Q: The target is bacterial dihydrofolate reductase: MTVSIIVAVAKNGIIGKENDLPWRLSEDLKHFKRTTLGKPVIMGRKTYESVGKPLPGRRNIVVSRNPSYEVEGCEVAHSIEEAIDWTMDADEVMILGGGRLYSDALPLTDRIYLTQVGAEVEGDTRFPDLDMGEWQEVDRWTHPADEKNDFPCTFLILERK

The starting minibinder is: SNELYKKALKILNEDDDLEVAAFQIYRIVNRAKRRGTFGSGFSEERIERLLKDLSDFQEKLVKGEVDDSEELKKILEDFFNQ

Predicted complex (target, then binder):
């Protein structure tokens, strides 16, 4: 089974502000949909609350340390390791964030679908620094800013060496 | 004036992927609810009804039960023009 992270990161390493980013990136959302559909998805509670509902066509697992946390339409795990263990029958599991979940998952991760957003933004959450000696770029493409995309994006697929 | 309605219509009118547009519209409505930025005149019950209607429309899209934006436009019009 492949353990994958999918993330959009600003030029300055920011992935969120107050558990959300107020930008429109339609091409990144198309990429997200195509990449995650039909796969188990794992996210933190605050990321789930930003999404607002279970993602359709996917097994939704929310990670929370609160033993009383329950969400209709989602399974609730108490660690990233527990969530990954529940998905061992899948070919790939997708980790959606947020920042703490990315930090906890990164040592367990085989692949990163990385969107580099061509802007510096203010925010309170950062993606962990990557040791590029450990990661090999296996795919790359770009999309310009336009009416539906506030900033240009570079899409990378990184695999652990 | 309702900046949220204008933003939703802009997304709907510009995006060529109806599933992506519907998802974005759901997220901006949910964000406004979470932050309390809907403006006066919108009850919590009414906002929850909008989110449910948007979610139901997204389910129809995934199931292939709809393939155009007319129902989504009506959901937005009925909510914002009352």
């Amino acid at each position: 089974m492949t353990v994958s992270i999918i993330v959009a990161v600003a030029k300055n390493g920011i992935i969120g502000k107050e558990n959300d980013l107020p930008w429109r990136l339609s091409e990144d959302l198309k990429h997200f949909k195509r990449t995650t559909l039909g796969k188990p998805v794992i996210m933190g509670r605050k990321t789930y609350e930003s999404v607002g509902k279970p993602l359709p066509g996917r097994r939704n697992i929310v990670v929370s340390r609160n033993p009383s946390y329950e969400v209709e339409g989602c399974e609730v795990a108490h660690s990233i390791e527990e969530a990954i263990d529940w998905t061992m029958d899948a070919d790939e599991v997708m980790i959606l964030g947020g920042g703490r979940l990315y930090s906890d998952a990164l040592p367990l991760t085989d692949r990163i679908y990385l969107t580099q957003v061509g802007a510096e933004v203010e925010g309170d959450t950062r993606f962990p620094d990557l040791d590029m000696g450990e990661w090999q770029e296996v795919d790359r493409w770009t999309h310009p800013a336009d009416e539906k995309n506030d900033f240009p994006c570079t899409f990378l697929i990184l695999e652990r060496k | 004036s309702n900046e949220l309605y204008k933003k939703a219509l802009k997304i709907l009118n510009e995006d060529d992927d109806l599933e992506v547009a519907a998802f974005q519209i759901y997220r901006i409505v949910n964000r406004a609810k979470r932050r309390g930025t809907f403006g006066s005149g919108f009850s919590e019950e009414r906002i929850e009804r909008l989110l449910k209607d948007l979610s139901d429309f997204q389910e129809k899209l995934v199931k292939g039960e709809v393939d155009d934006s007319e129902e989504l436009k009506k959901i937005l019009e009925d909510f914002f023009n009352q």

A: Every structure and binding outcome here comes from computation, and none is measured.

Q: Does the binder's p.Arg35Leu variant lose affinity for the target?

A: No, predicted affinity is preserved. Arg35, in the binder's second helix, only grazes target Asp20, and leucine finds no lasting contact, so little seems to be at stake. The starting design remains the current lead.

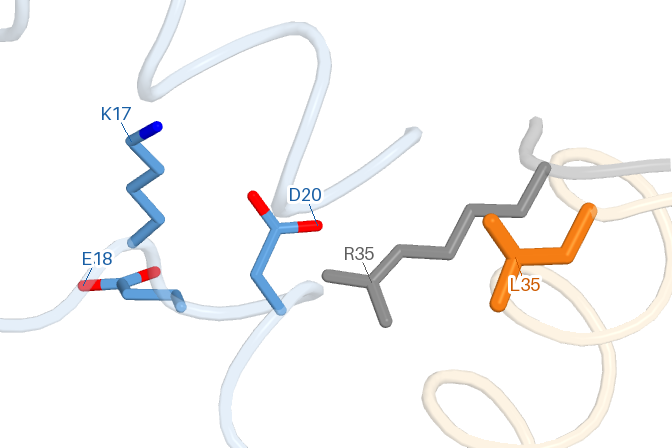
p.Arg35Leu near target Lys17, Glu18 and Asp20, with the old side chain gray, the new one orange and target residues blue. The close-ups each come from a single predicted structure, whose polar contacts are dashed; some don't hold up in repeat predictions, and the text doesn't count them.

Q: Statement: p.Tyr26Met would impair recognition of the target. True?

A: Not true; predicted recognition improves, and this becomes the current lead. In helix 2, tyrosine hydrogen-bonds to the backbone of target Gly52 and rests against Gly52 and Lys53. Methionine gives up that bond and lies against Val51 and Lys53. Binder Phe23 and Asn30 also reach target Val51, and binder Glu19 pairs with target Arg58. A flexible, nonpolar side chain may let the helix settle more closely.

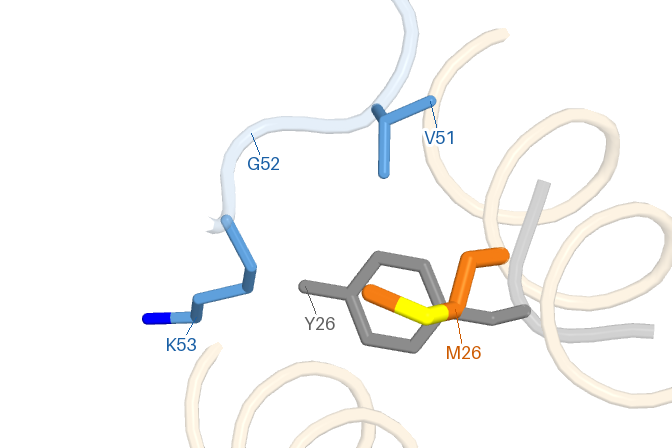
p.Tyr26Met beside target Val51, Gly52 and Lys53.

Q: Consider p.Lys10Arg + p.Arg27Gln. Does the pair raise, lower, or preserve binding?

A: It preserves predicted binding, and neither is kept. In helix 1, position 10 no longer holds a positive charge near target Arg24. In helix 2, position 27 loses its salt bridge to target Asp20 and its contact with Leu21 and Val51, merely brushing Leu29. Binder Arg31 gains a hydrogen bond to the Leu21 backbone, so gains and losses may cancel.

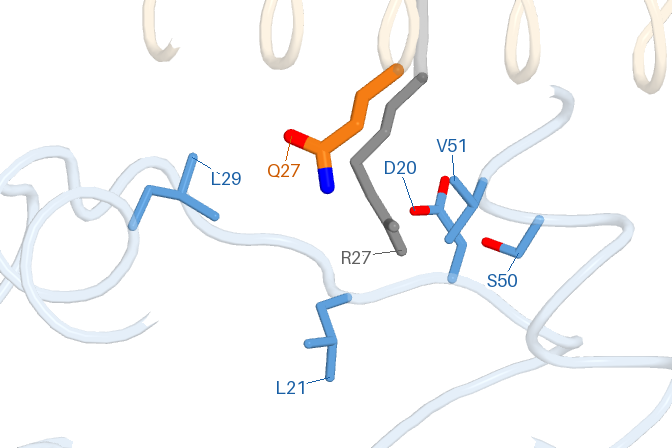
p.Arg27Gln among target Asp20, Leu21, Leu29 and Val51.

Q: Evaluate p.Leu51Arg: better binder, worse binder, or equivalent?

A: A much worse binder, by prediction. Leu51, in helix 3, lightly touches target Val51 and Lys53. Arginine adds a hydrogen bond to the target's Gly52 backbone but presses a positive charge against Lys53. Repulsion and the loss of a nonpolar side chain could both contribute.

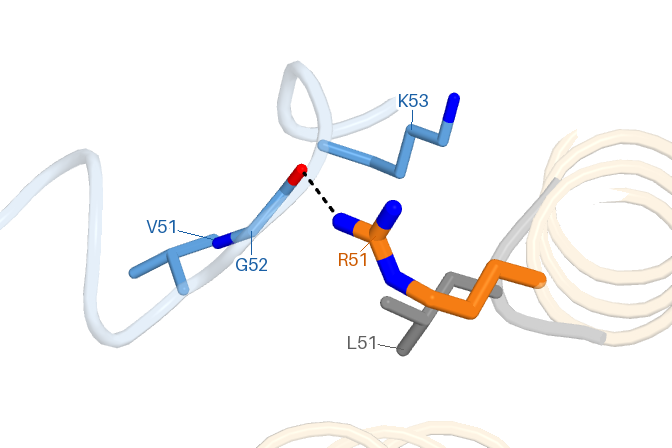
p.Leu51Arg facing target Val51, Gly52 and Lys53.

Q: Does the p.Gln24Phe + p.Arg34Lys variant lose affinity?

A: Yes, predicted affinity falls sharply. Both sit in helix 2. Phenylalanine leans on target Arg24, Ser26 and Leu29 but cannot make glutamine's hydrogen bond to Ser26. Lysine fails to keep arginine's salt bridge to target Asp20, and binder Phe23 slips off target Val51. Either substitution could be responsible.

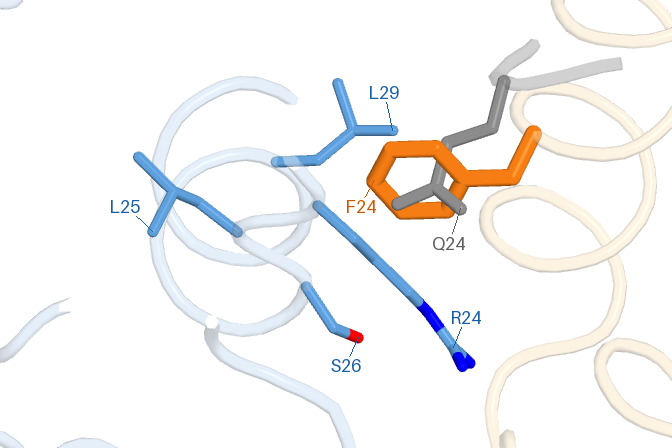
p.Gln24Phe next to target Arg24, Ser26 and Leu29.

Q: Statement: p.Val20Tyr + p.Glu59Phe would impair recognition. True?

A: True, predicted recognition suffers badly, and the complex can no longer be modelled reliably. Val20, in helix 2, nestles against target Leu29 and Lys30, while Glu59, in helix 3, just reaches target Pro56. Tyrosine may be too bulky for valine's spot, though the pairing leaves that uncertain.

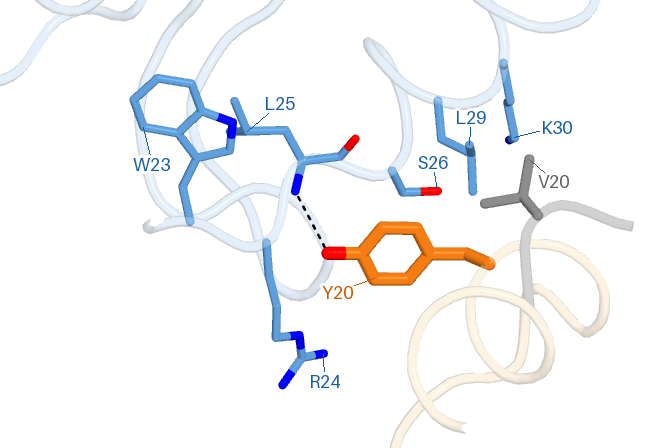
p.Val20Tyr near target Ser26, Leu29 and Lys30.

Q: What does p.Asp16Leu do to binding?

A: It greatly lowers predicted binding, leaving no trustworthy placement on the target. Asp16, in the loop between the first two helices, forms salt bridges with target Lys30 and Lys148. A greasy side chain probably suits this charged patch poorly and may also disturb the loop.

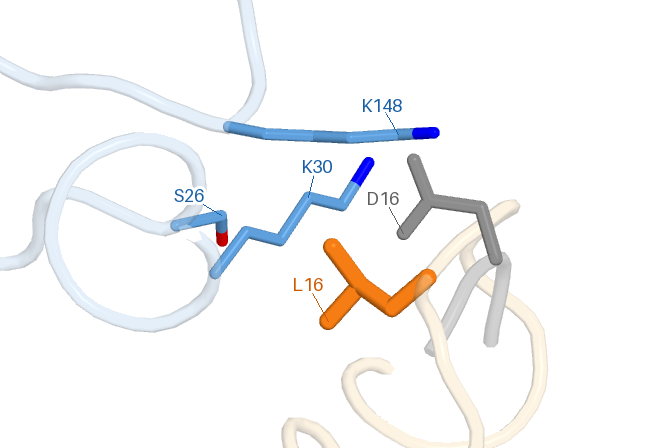
p.Asp16Leu with target Ser26, Lys30 and Lys148.

Q: Evaluate p.Phe23Ile: better, worse, or equivalent?

A: Worse, in the prediction. From helix 2, phenylalanine spans the target's hydrophobic Leu29, Val51 and Leu55, whereas isoleucine keeps only Leu29. Shorter and branched close to the backbone, it seems unable to reach across to Val51.

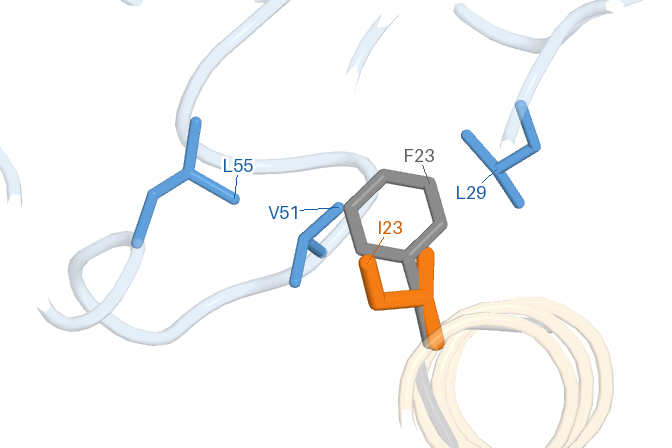
p.Phe23Ile facing target Leu29, Val51 and Leu55.

Q: Does p.Asp16Asn + p.Lys52Ser cost affinity?

A: No, predicted affinity holds, and the current lead stays. Asparagine loses the loop's salt bridges at position 16 and only skims target Lys148, but binder Asp15 takes up target Lys30. In helix 3, serine hydrogen-bonds to target Lys53, which lysine hardly touched. With such possible compensation, a neutral polar residue appears tolerable at 16.

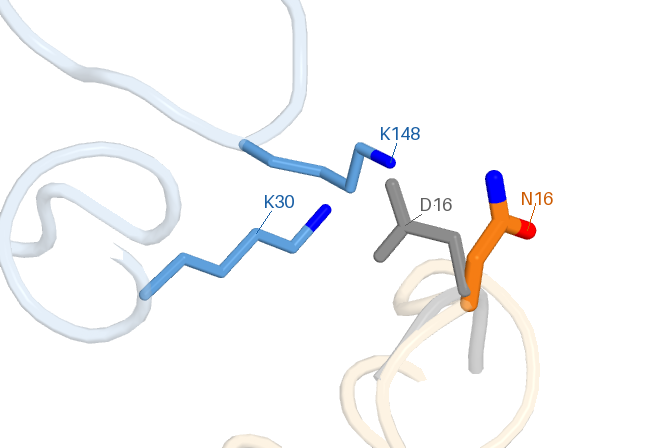
p.Asp16Asn near target Lys30 and Lys148.

Q: Would p.Asn30Asp impair recognition?

A: Yes, predicted recognition is severely impaired. Asn30, in helix 2, lies against target Ser50 and Val51 and hydrogen-bonds to the Val51 backbone. Aspartate holds no stable contact, and binder Phe23 and Glu48 lose target Val51 and Lys53, respectively. Asparagine's amide can donate a hydrogen bond to a backbone carbonyl, which a carboxylate would repel; that may explain the drop.

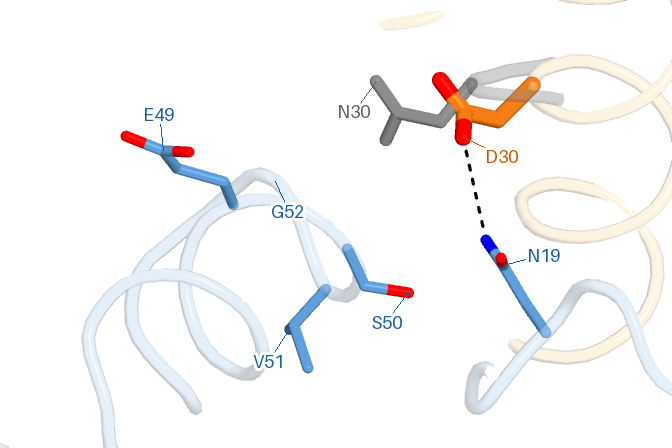
p.Asn30Asp beside target Glu49, Ser50 and Val51.

Q: Consider p.Leu51Gln. Does it raise, lower, or preserve binding?

A: It lowers predicted binding steeply. Glutamine only grazes target Lys53. Helix 2 gains hydrogen bonds to the target backbone, but binder Phe23 loses target Val51, and binder Met26 and Glu48 lose Lys53. Since neutral glutamine also fares badly, charge alone cannot explain position 51. Leucine probably supports the surrounding nonpolar packing.

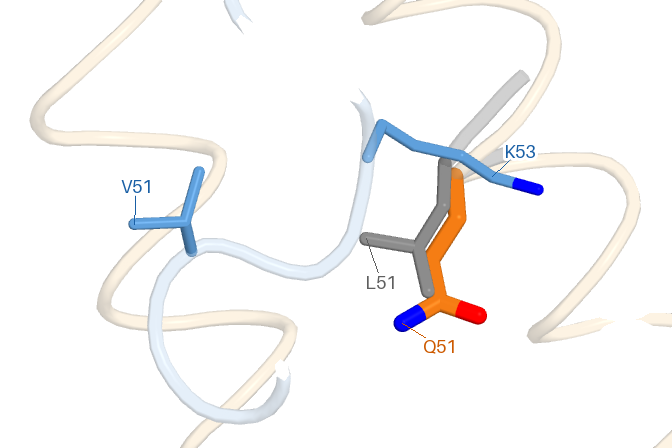
p.Leu51Gln near target Val51 and Lys53.

Q: Evaluate p.Asp15Glu + p.Phe23Leu: better, worse, or equivalent?

A: A better predicted binder, and both pass into the current lead. Loop residue Asp15 has no persistent contact in the previous lead, while the longer glutamate forms a salt bridge with target Arg24 and a hydrogen bond with Ser26. Leu23 gives up target Leu29 and Leu55 but, unlike isoleucine, keeps Val51. Neither substitution appears alone, so the credit cannot be divided.

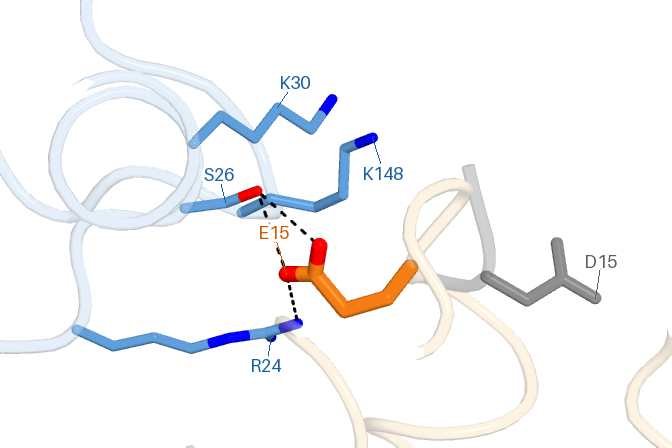
p.Asp15Glu with target Arg24, Ser26, Lys30 and Lys148.

Q: Does the p.Asp56Ser variant lose affinity?

A: No, predicted affinity is about the same, and it is not adopted. Neither residue at this helix 3 position engages the target. Binder Met26 and Arg27 lose contact with target Val51, without evident cost.

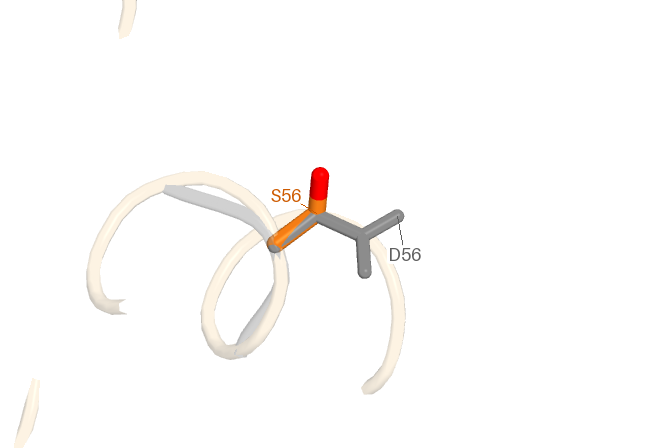
p.Asp56Ser, with no target residue close enough to draw.

Q: Statement: p.Glu14Gln + p.Asp56Ser would impair recognition. True?

A: Not true; predicted recognition stays steady, as does the current lead. In helix 1, glutamine replaces the salt bridge to target Arg24 with a hydrogen bond and still rests on Lys148. Binder Lys10 no longer sits near Arg24's like charge, and Ser56 again makes no contact. Position 14 appears to manage without a charge.

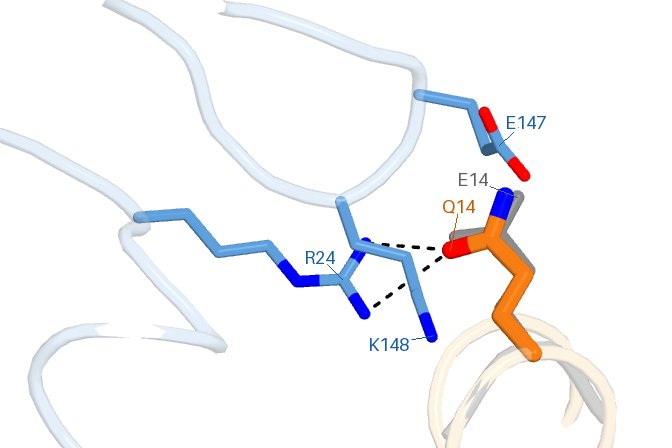
p.Glu14Gln near target Arg24, Glu147 and Lys148.

Q: How does p.Gln24Leu affect binding?

A: It lowers predicted binding. In the current lead, binder Gln24 hydrogen-bonds to target Arg24 and touches Leu29. Leucine touches both without the bond, and binder Arg27 loses target Val51. Together with the phenylalanine variant, this suggests that the position needs a polar tip.

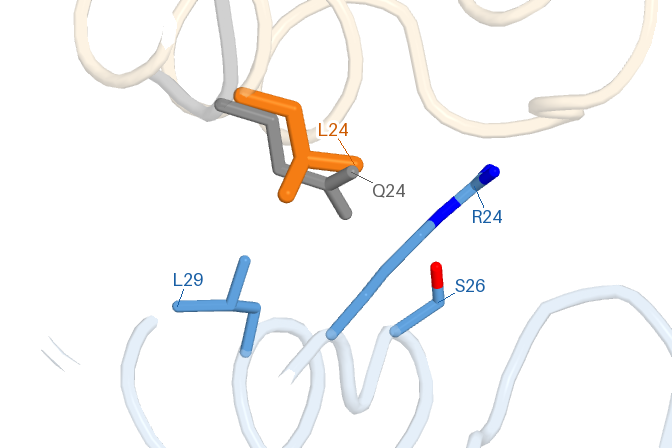
p.Gln24Leu beside target Arg24, Ser26 and Leu29.

Q: Is p.Gln58Tyr better, worse, or equivalent?

A: It is predicted to be worse. Tyrosine keeps this helix 3 position's contact with target Pro56 and adds a hydrogen bond to Arg58. However, binder Glu19 loses its salt bridge to that arginine, and binder Met26 and Leu51 lose target Val51 and Lys53, respectively. The ring may gain its bond by displacing more useful contacts.

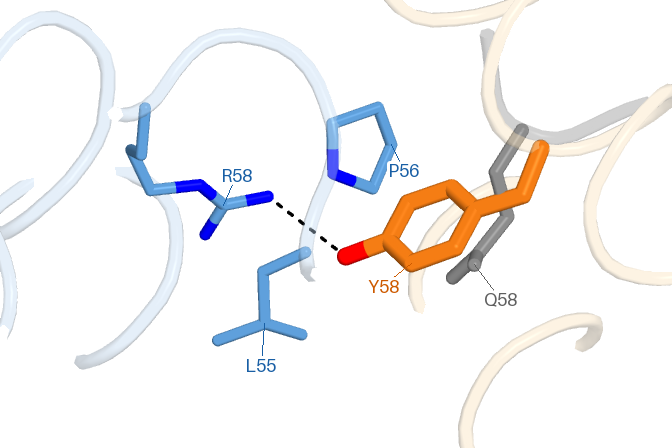
p.Gln58Tyr facing target Leu55, Pro56 and Arg58.

Q: Does p.Ser1Met weaken affinity?

A: No, predicted affinity is essentially unchanged, and serine stays. Neither residue at the binder's N-terminus engages the target. Binder Met26 loses target Val51, again with no apparent penalty.

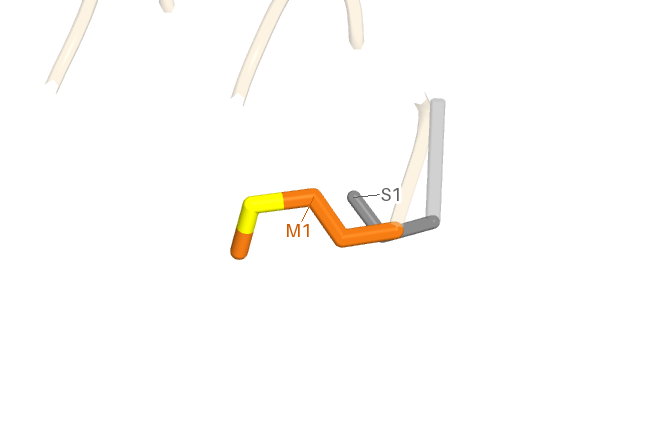
p.Ser1Met, with no target residue near enough to show.

Q: Statement: p.Glu14Gln + p.Ala22Glu would impair recognition. True?

A: True, predicted recognition is greatly impaired. Gln14 again hydrogen-bonds to target Arg24 and touches Lys148. Since it was tolerated earlier, suspicion falls on position 22 in helix 2, although neither alanine nor glutamate contacts the target. Binder Leu23 and Met26 both lose target Val51, so the larger, charged residue may upset the binder's own packing. That remains an inference.

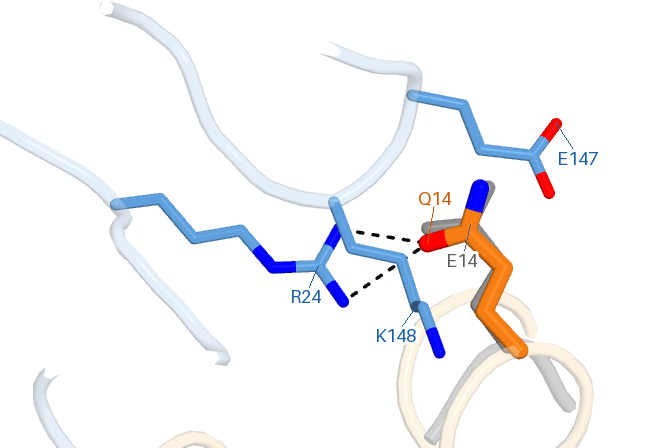
p.Glu14Gln alongside target Arg24, Glu147 and Lys148.

Q: Which design is best overall?

A: The one carrying p.Asp15Glu + p.Phe23Leu + p.Tyr26Met, which has a confidently modelled interface and is predicted to bind far better than the start: SNELYKKALKILNEEDDLEVAALQIMRIVNRAKRRGTFGSGFSEERIERLLKDLSDFQEKLVKGEVDDSEELKKILEDFFNQ

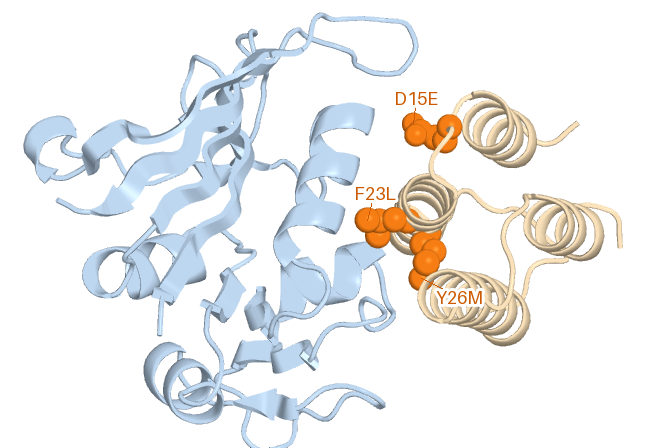
The final complex, with the target pale blue, the binder pale orange and side chains that differ from the start as orange spheres.

Q: What does this target want from a binder?

A: The predictions favor a nonpolar center with polar edges. Binder Val20 covers target Leu29, while Leu23 and Met26 meet Val51, supported by Leu51 against Lys53. Binder Asn30 bonds to the target backbone, and Gln24 to target Arg24.

Acidic or polar residues at binder positions 14 to 17 suit target Arg24, Lys30, Lys33 and Lys148, with glutamate at 15 in the best design. Binder Glu19 and Glu48 pair with target Arg58 and Lys53, and binder Arg31 and Arg34 with target Asp20.

The predictions disfavor nonpolar residues at binder positions 16 and 24, isoleucine at 23, aspartate at 30, arginine or glutamine at 51 and tyrosine at 58. Less certainly, they argue against bulk at 20 and glutamate at 22. A new hydrogen bond seems to offer little when the surrounding packing is lost.